Side-chain swaps in a minibinder against a Streptosporangiales subtilisin inhibitor domain-containing protein

The target is a subtilisin inhibitor domain-containing protein from Streptosporangiales.

Target sequence: MSFVLTAARRLAALGLCAAATLAGPFATLPAHAAAGADLYITVTPRDGGAYSMHLTCDPDGGLHPYPGAACDALRSVDGYLRDLEVDPGPCPMIWDPVEVEAQGHWYGRPESYYEEFPNRCVLERELGPVAG

Starting minibinder: MTDAELRRLMSGGEISAEGRRLFREIRRELRRRNGDSPEATRANWRRAWALAVELQAAGRTTVDPEDLQ

The two are predicted to dock like this:
Amino acid sequence: MSFVLTAARRLAALGLCAAATLAGPFATLPAHAAAGADLYITVTPRDGGAYSMHLTCDPDGGLHPYPGAACDALRSVDGYLRDLEVDPGPCPMIWDPVEVEAQGHWYGRPESYYEEFPNRCVLERELGPVAG
Amino acid sequence: MTDAELRRLMSGGEISAEGRRLFREIRRELRRRNGDSPEATRANWRRAWALAVELQAAGRTTVDPEDLQ
Repeated sequence: MSFVLTAARRLAALGLCAAATLAGPFATLPAHAAAGADLYITVTPRDGGAYSMHLTCDPDGGLHPYPGAACDALRSVDGYLRDLEVDPGPCPMIWDPVEVEAQGHWYGRPESYYEEFPNRCVLERELGPVAG
Repeated sequence: MTDAELRRLMSGGEISAEGRRLFREIRRELRRRNGDSPEATRANWRRAWALAVELQAAGRTTVDPEDLQ
């Protein structure tokens, strides 16, 4: 009767070997070095409630709620955040400032960004999904 | 410009897409002139908003060099 229990537990160990080959270091070594782009983005409203995000592009990801859309927006301006205008249109003239700071790299180019937006509406129209 | 002055300037109404385009043009030019440190950016940017709002109110669609003095 010990044969059956032993054989069942040996089969589970074989699964471990297969999982190791699936996670093979070759699949991660060269591509793991860098995403094509990475940005650390901080949004700071004047009255508090700051938040930060980490965006990667190619592959699109990171700790960002909309990485695909954000990377698409950035790709349309070659990663120059100061050239972004995702959704042109009107905004209320209300002074409720929000600062945005971003730092990182766009395909090897260092990127540094700072803006003080008059309110969230202007921020969203210029940065769109990049600002989360 | 101070926060209080900006609040008075931006205390109602709407900045149009054209007004925002003027702002971006003014911001770009002031950045070129004064640099892009955080302190310079805040000052240039607030000046750019004030000017864009004034130009929109005046019905202007372009920025002249005299506007940036």

Every structure and outcome here comes from computation, with nothing measured at the bench.

The first variant is M10K. Binder M10 sits in the loop after helix 1 and lies against a largely nonpolar patch of the target made of M93, I94, W95 and P118. Predicted affinity increases, and this becomes the working design. K10 only grazes target M93, but other contacts shift: binder S11 meets target I94, binder E14 moves from target P90 to C91, and binder F23 reaches target P118. Lysine makes a poor partner for a greasy patch, so the benefit probably comes from the binder settling differently once the methionine is gone.

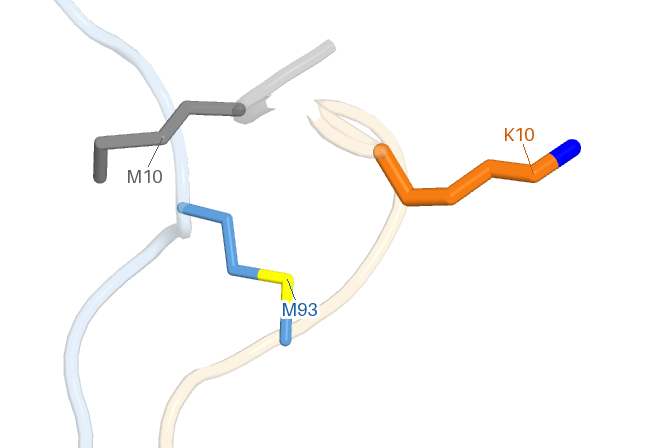
M10K near target M93, with the old binder laid onto the new pose, the old side chain in gray, the new one in orange and the target residue in blue. In every panel, a dashed line is a polar contact in that particular model; the text follows the consensus of the predictions, so the two can differ.

Next is W45L, in helix 3. The binder's tryptophan hydrogen-bonds to target E115 and covers the stretch from E115 to P118. Computed binding goes up, so L45 joins K10 in the working design. The leucine keeps target E116, F117 and P118 and adds W95, though the hydrogen bond is lost, as is a salt bridge from binder R46 to target E116. Binder R27 now rests against target E115, and binder E14 regains target P90. A smaller side chain may let the helix fit this surface more comfortably.

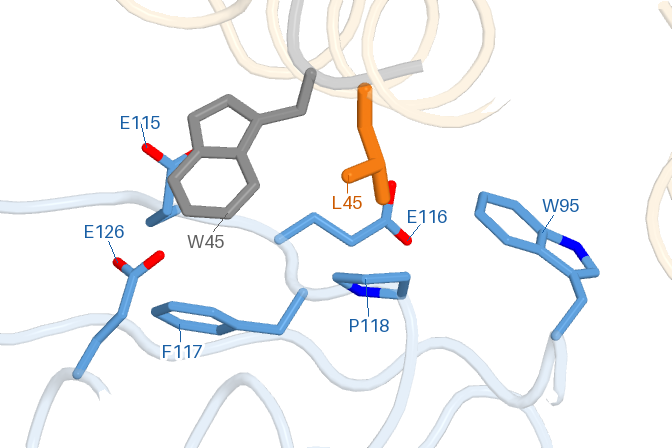
W45L among target W95, E115, E116, F117, P118 and E126.

P38R+A58S changes two positions in helix 3. Binder P38 leans on target Y114, while A58 has no lasting contact with the target. The variant scores about level with the working design, and neither swap is kept. R38 still touches Y114 and adds a salt bridge to target E99, and S58 stays out of the interface. An exposed ion pair often does little more than repay the cost of shedding water, which could be the case here.

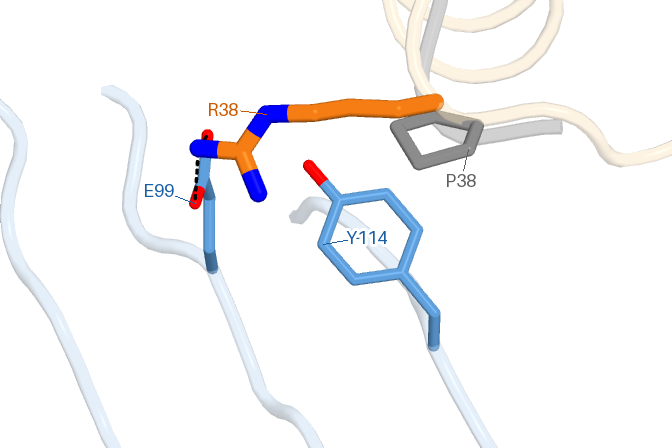
P38R beside target E99 and Y114.

W49N replaces a helix 3 tryptophan that spans target M93, W95, P118 and V122. Predicted affinity decreases, and W49 stays. The asparagine reaches only W95. Helix 1 loosens too: binder D3 loses its salt bridge to target R46 and its hydrogen bond to target W95, and binder L6 comes away from W95. The likely reason is that a small amide cannot cover the nonpolar surface that the indole does, and that this coverage helps seat the neighbouring helix.

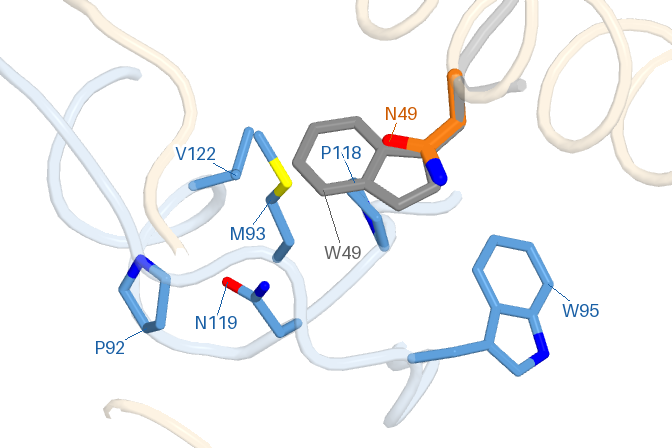
W49N with target P92, M93, W95, P118, N119 and V122.

Back in the loop after helix 1, L9I alters a leucine that just brushes target M93. Computed binding is essentially unchanged, so the leucine remains. I9 makes no consistent contact, while binder T41 picks up target E116. This position seems too peripheral for the branching of its side chain to matter.

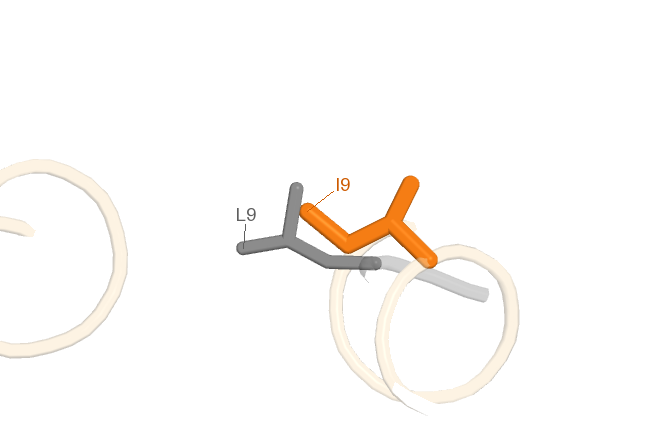
L9I, with no target residue near enough to be drawn.

A17H sits early in helix 2, where the binder's alanine touches target G89. Predicted affinity holds steady, and the swap is set aside. The histidine lies against target P88 and G89 and hydrogen-bonds to the G89 backbone. These additions may be too exposed to solvent to be worth much.

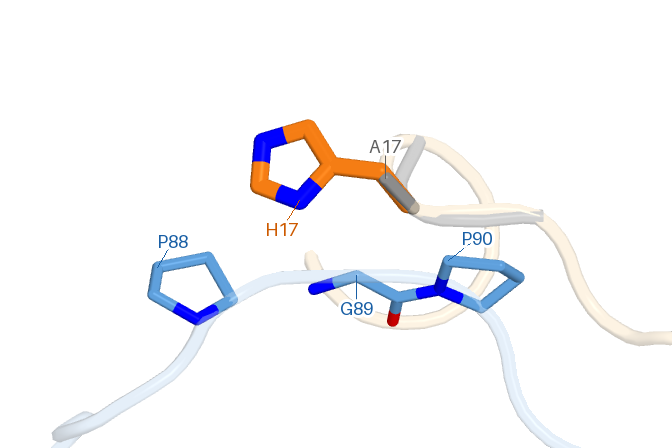
A17H next to target P88, G89 and P90.

I15P+L45A pairs a loop swap with one in helix 3. Binder I15 touches target C91 and shares a backbone-to-backbone hydrogen bond with it, while L45 contacts target W95, E116, F117 and P118. The pair scores above the working design, and both swaps are carried forward alongside K10. P15 nestles against target P90 and C91. Proline has no backbone NH to donate, but the main-chain bond to C91 is now made by binder S16, and both S16 and S11 touch target M93. A45 retains only target E116. Proline may stiffen the loop in a useful register, and alanine may continue the benefit of trimming position 45, but the credit cannot be divided because the swaps come together.

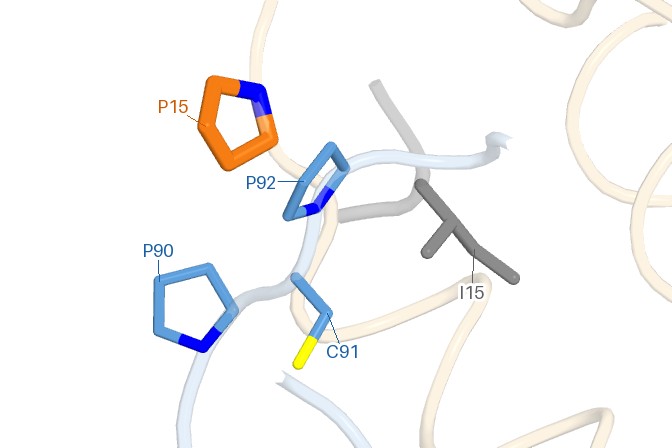
I15P by target P90, C91 and P92, with the old binder laid onto the new pose.

S16D+R27V involves that same loop and helix 2. Binder S16 has its backbone bond to target C91 and its contact with M93, and binder R27 forms salt bridges with target E115 and E126. Computed binding goes down, and the pair is dropped. D16 keeps the backbone bond but leaves M93, binder P15 slips off C91, and V27 merely skims E115. Binder R28 finds target D83 and the backbone of R82, evidently without making up the difference. Removing a positive charge from between two glutamates is a plausible cause, although the aspartate could also contribute.

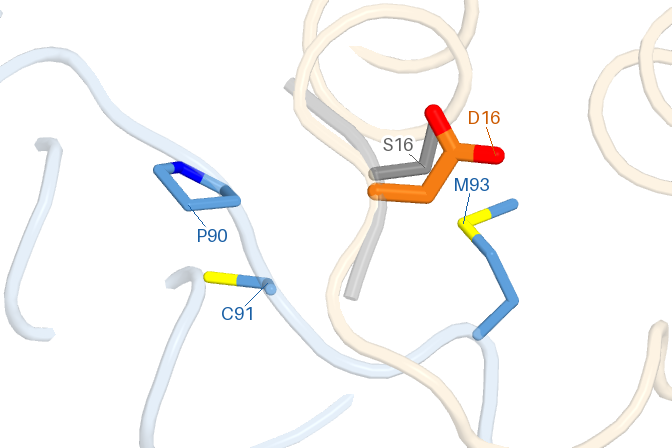
S16D alongside target P90, C91 and M93.

In S11P+T41V, the binder's loop serine starts out against target M93, and its helix 3 threonine against target Y114 and E115. There is no real change in predicted affinity, and the working design stands. Both new residues keep the partners of the old ones. Binder R42 loses its salt bridge to target E99 and ends up near the like charge of target R46. Valine is close to threonine in shape, so the result suggests that the hydroxyl at position 41 is dispensable.

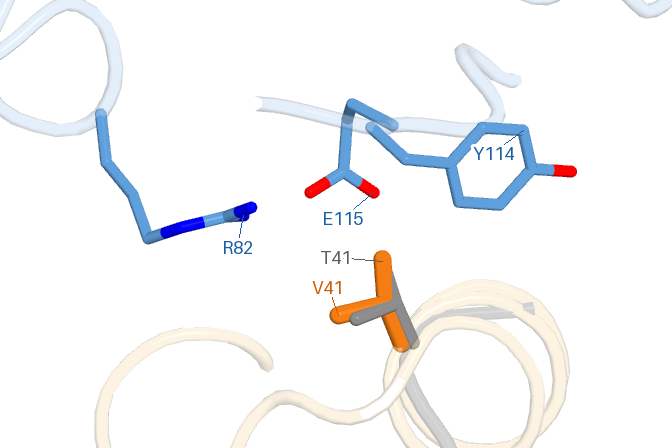
T41V with target R82, Y114 and E115.

P38M puts a flexible nonpolar chain where the binder's proline meets target Y114. It scores about the same as the working design and is not adopted. Methionine touches the same tyrosine and no other contacts change, so its extra length apparently finds nothing useful.

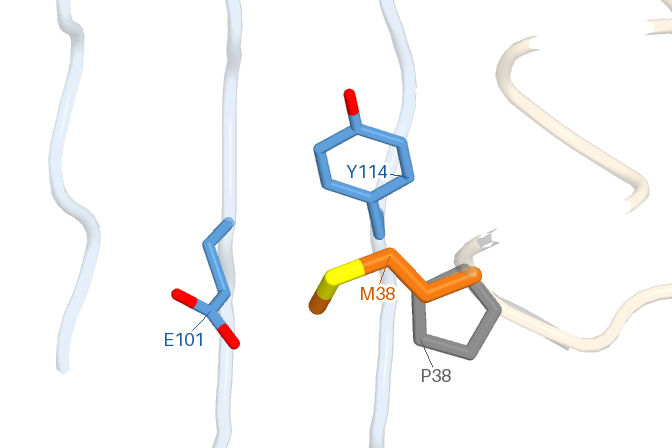
P38M near target E101 and Y114.

T41G removes the binder side chain that rests on target Y114 and E115. Computed binding stays about where it is, and T41 is retained. Glycine has only a faint contact with Y114, while binder R31 trades its contact with target R82 for a salt bridge to E115. That trade might offset a small loss, or the side chain at position 41 may simply contribute little.

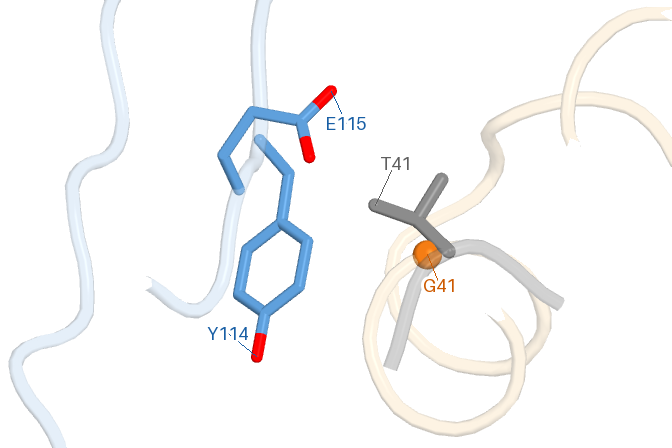
T41G opposite target Y114 and E115.

A17I returns to helix 2, where the alanine of the current working design touches target P90. Predicted affinity is much the same, so alanine stays. The isoleucine covers target G89 and P90, and binder R46 gains contact with target E116. Meanwhile binder D3 and R7 let go of target W95, and R7 moves away from the like charge of target R46. The gains and losses may roughly cancel.

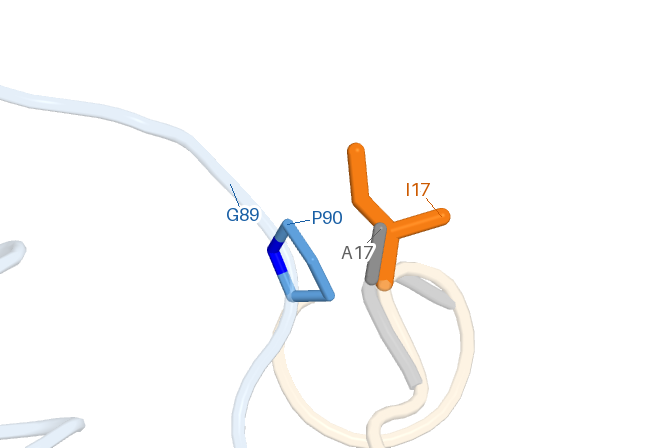
A17I against target G89 and P90.

L6K places a charge in helix 1, where the binder's leucine lies on target W95. The variant comes out even with the working design and is not taken up. K6 has no stable partner, binder D3 and R7 also lose their hold on W95, and binder G12 gains a backbone-to-backbone hydrogen bond with target M93. Either that bond compensates, or the contacts between helix 1 and W95 matter less than they appear to.

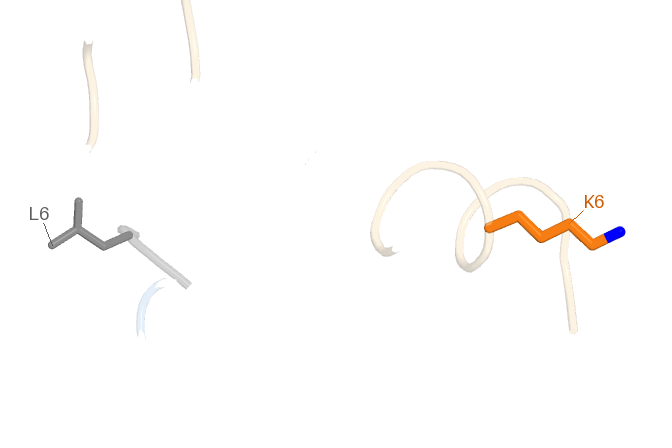
L6K, with the old binder laid onto the new pose and no target residue close enough to show.

A17W brings a large aromatic ring to the spot where binder A17 meets target P90. Computed binding shows no clear shift, and the working design keeps its alanine. The tryptophan stretches over target P88, G89 and P90, with the same changes elsewhere as for isoleucine. Since alanine, histidine, isoleucine and tryptophan all fare alike, position 17 probably lies on an open rim that has room for bulk but gains little from it.

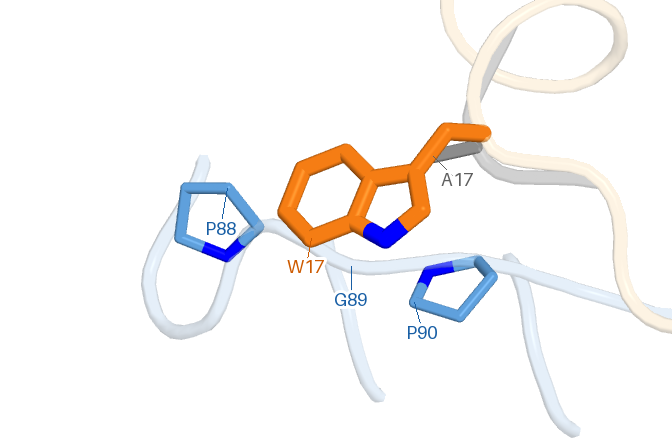
A17W over target P88, G89 and P90.

P38L tries a branched nonpolar residue in place of the binder proline that contacts target Y114. Predicted affinity is effectively flat, and proline is kept. Leucine touches Y114 just as proline, arginine and methionine do, which suggests that this contact is not selective among them.

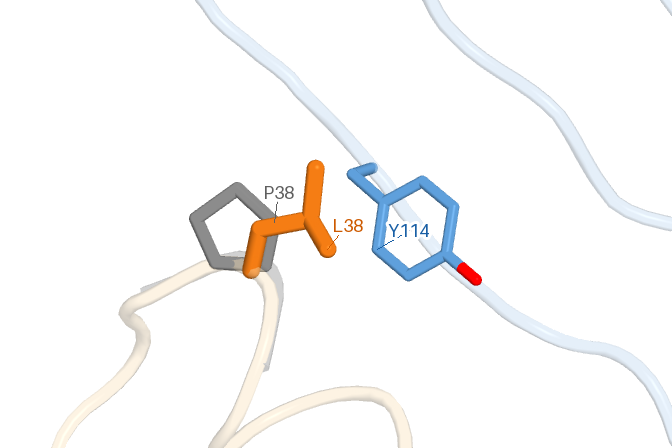
P38L beside target Y114.

R27A shortens the helix 2 arginine that lies along target E115 and pairs with both E115 and E126. This variant scores below the working design, so R27 stays. The alanine has no persistent contact with the target. Binder R24 settles against target E126 but loses its hydrogen bond to the backbone of target D83. Here the swap at position 27 is isolated, and it agrees with S16D+R27V: the acidic pair seems to need a long, positively charged partner.

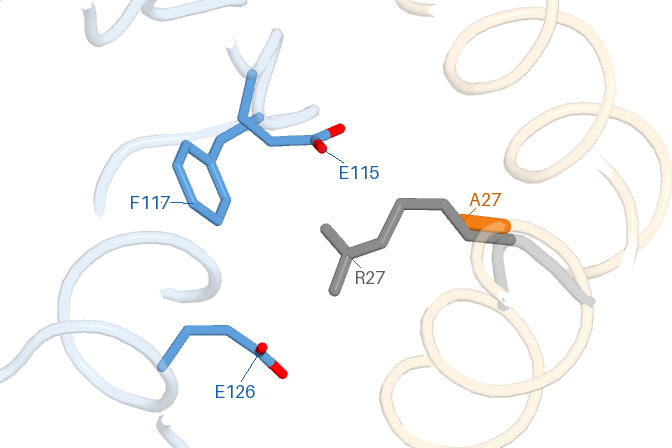
R27A facing target E115, F117 and E126.

The best design overall is M10K+I15P+W45A relative to the start, with position 45 reaching alanine by way of leucine. It scores far above the starting minibinder, and its interface is predicted with confidence.

Final sequence: MTDAELRRLKSGGEPSAEGRRLFREIRRELRRRNGDSPEATRANARRAWALAVELQAAGRTTVDPEDLQ

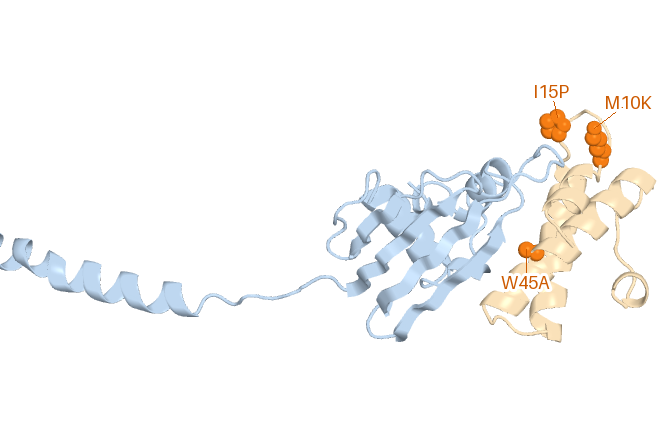
The whole final complex, with the target in pale blue, the binder in pale orange and the side chains changed by M10K, I15P and W45A as orange spheres.

For this target, the predictions favor a large aromatic residue at binder position 49, covering target M93, I94, W95 and P118, and an arginine at position 27, bridging target E115 and E126. Single swaps support both. Binder R20 and R24 extend the charged face toward target E85 and E126 and bond to the nearby target backbone, although neither is tested by a swap. The predictions also favor lysine over methionine at binder position 10 and something smaller than tryptophan at 45. The preferred loop runs along target P90 to M93 with a backbone hydrogen bond to C91, and proline at binder position 15 is supported only in combination with alanine at 45.

The things to avoid, by these predictions, are a small polar residue such as asparagine at binder position 49 and a short uncharged one at 27. Binder positions 6, 9, 11, 17, 38, 41 and 58 tolerate the swaps tried but show no computed gain from them, even where a larger side chain touches more of the target.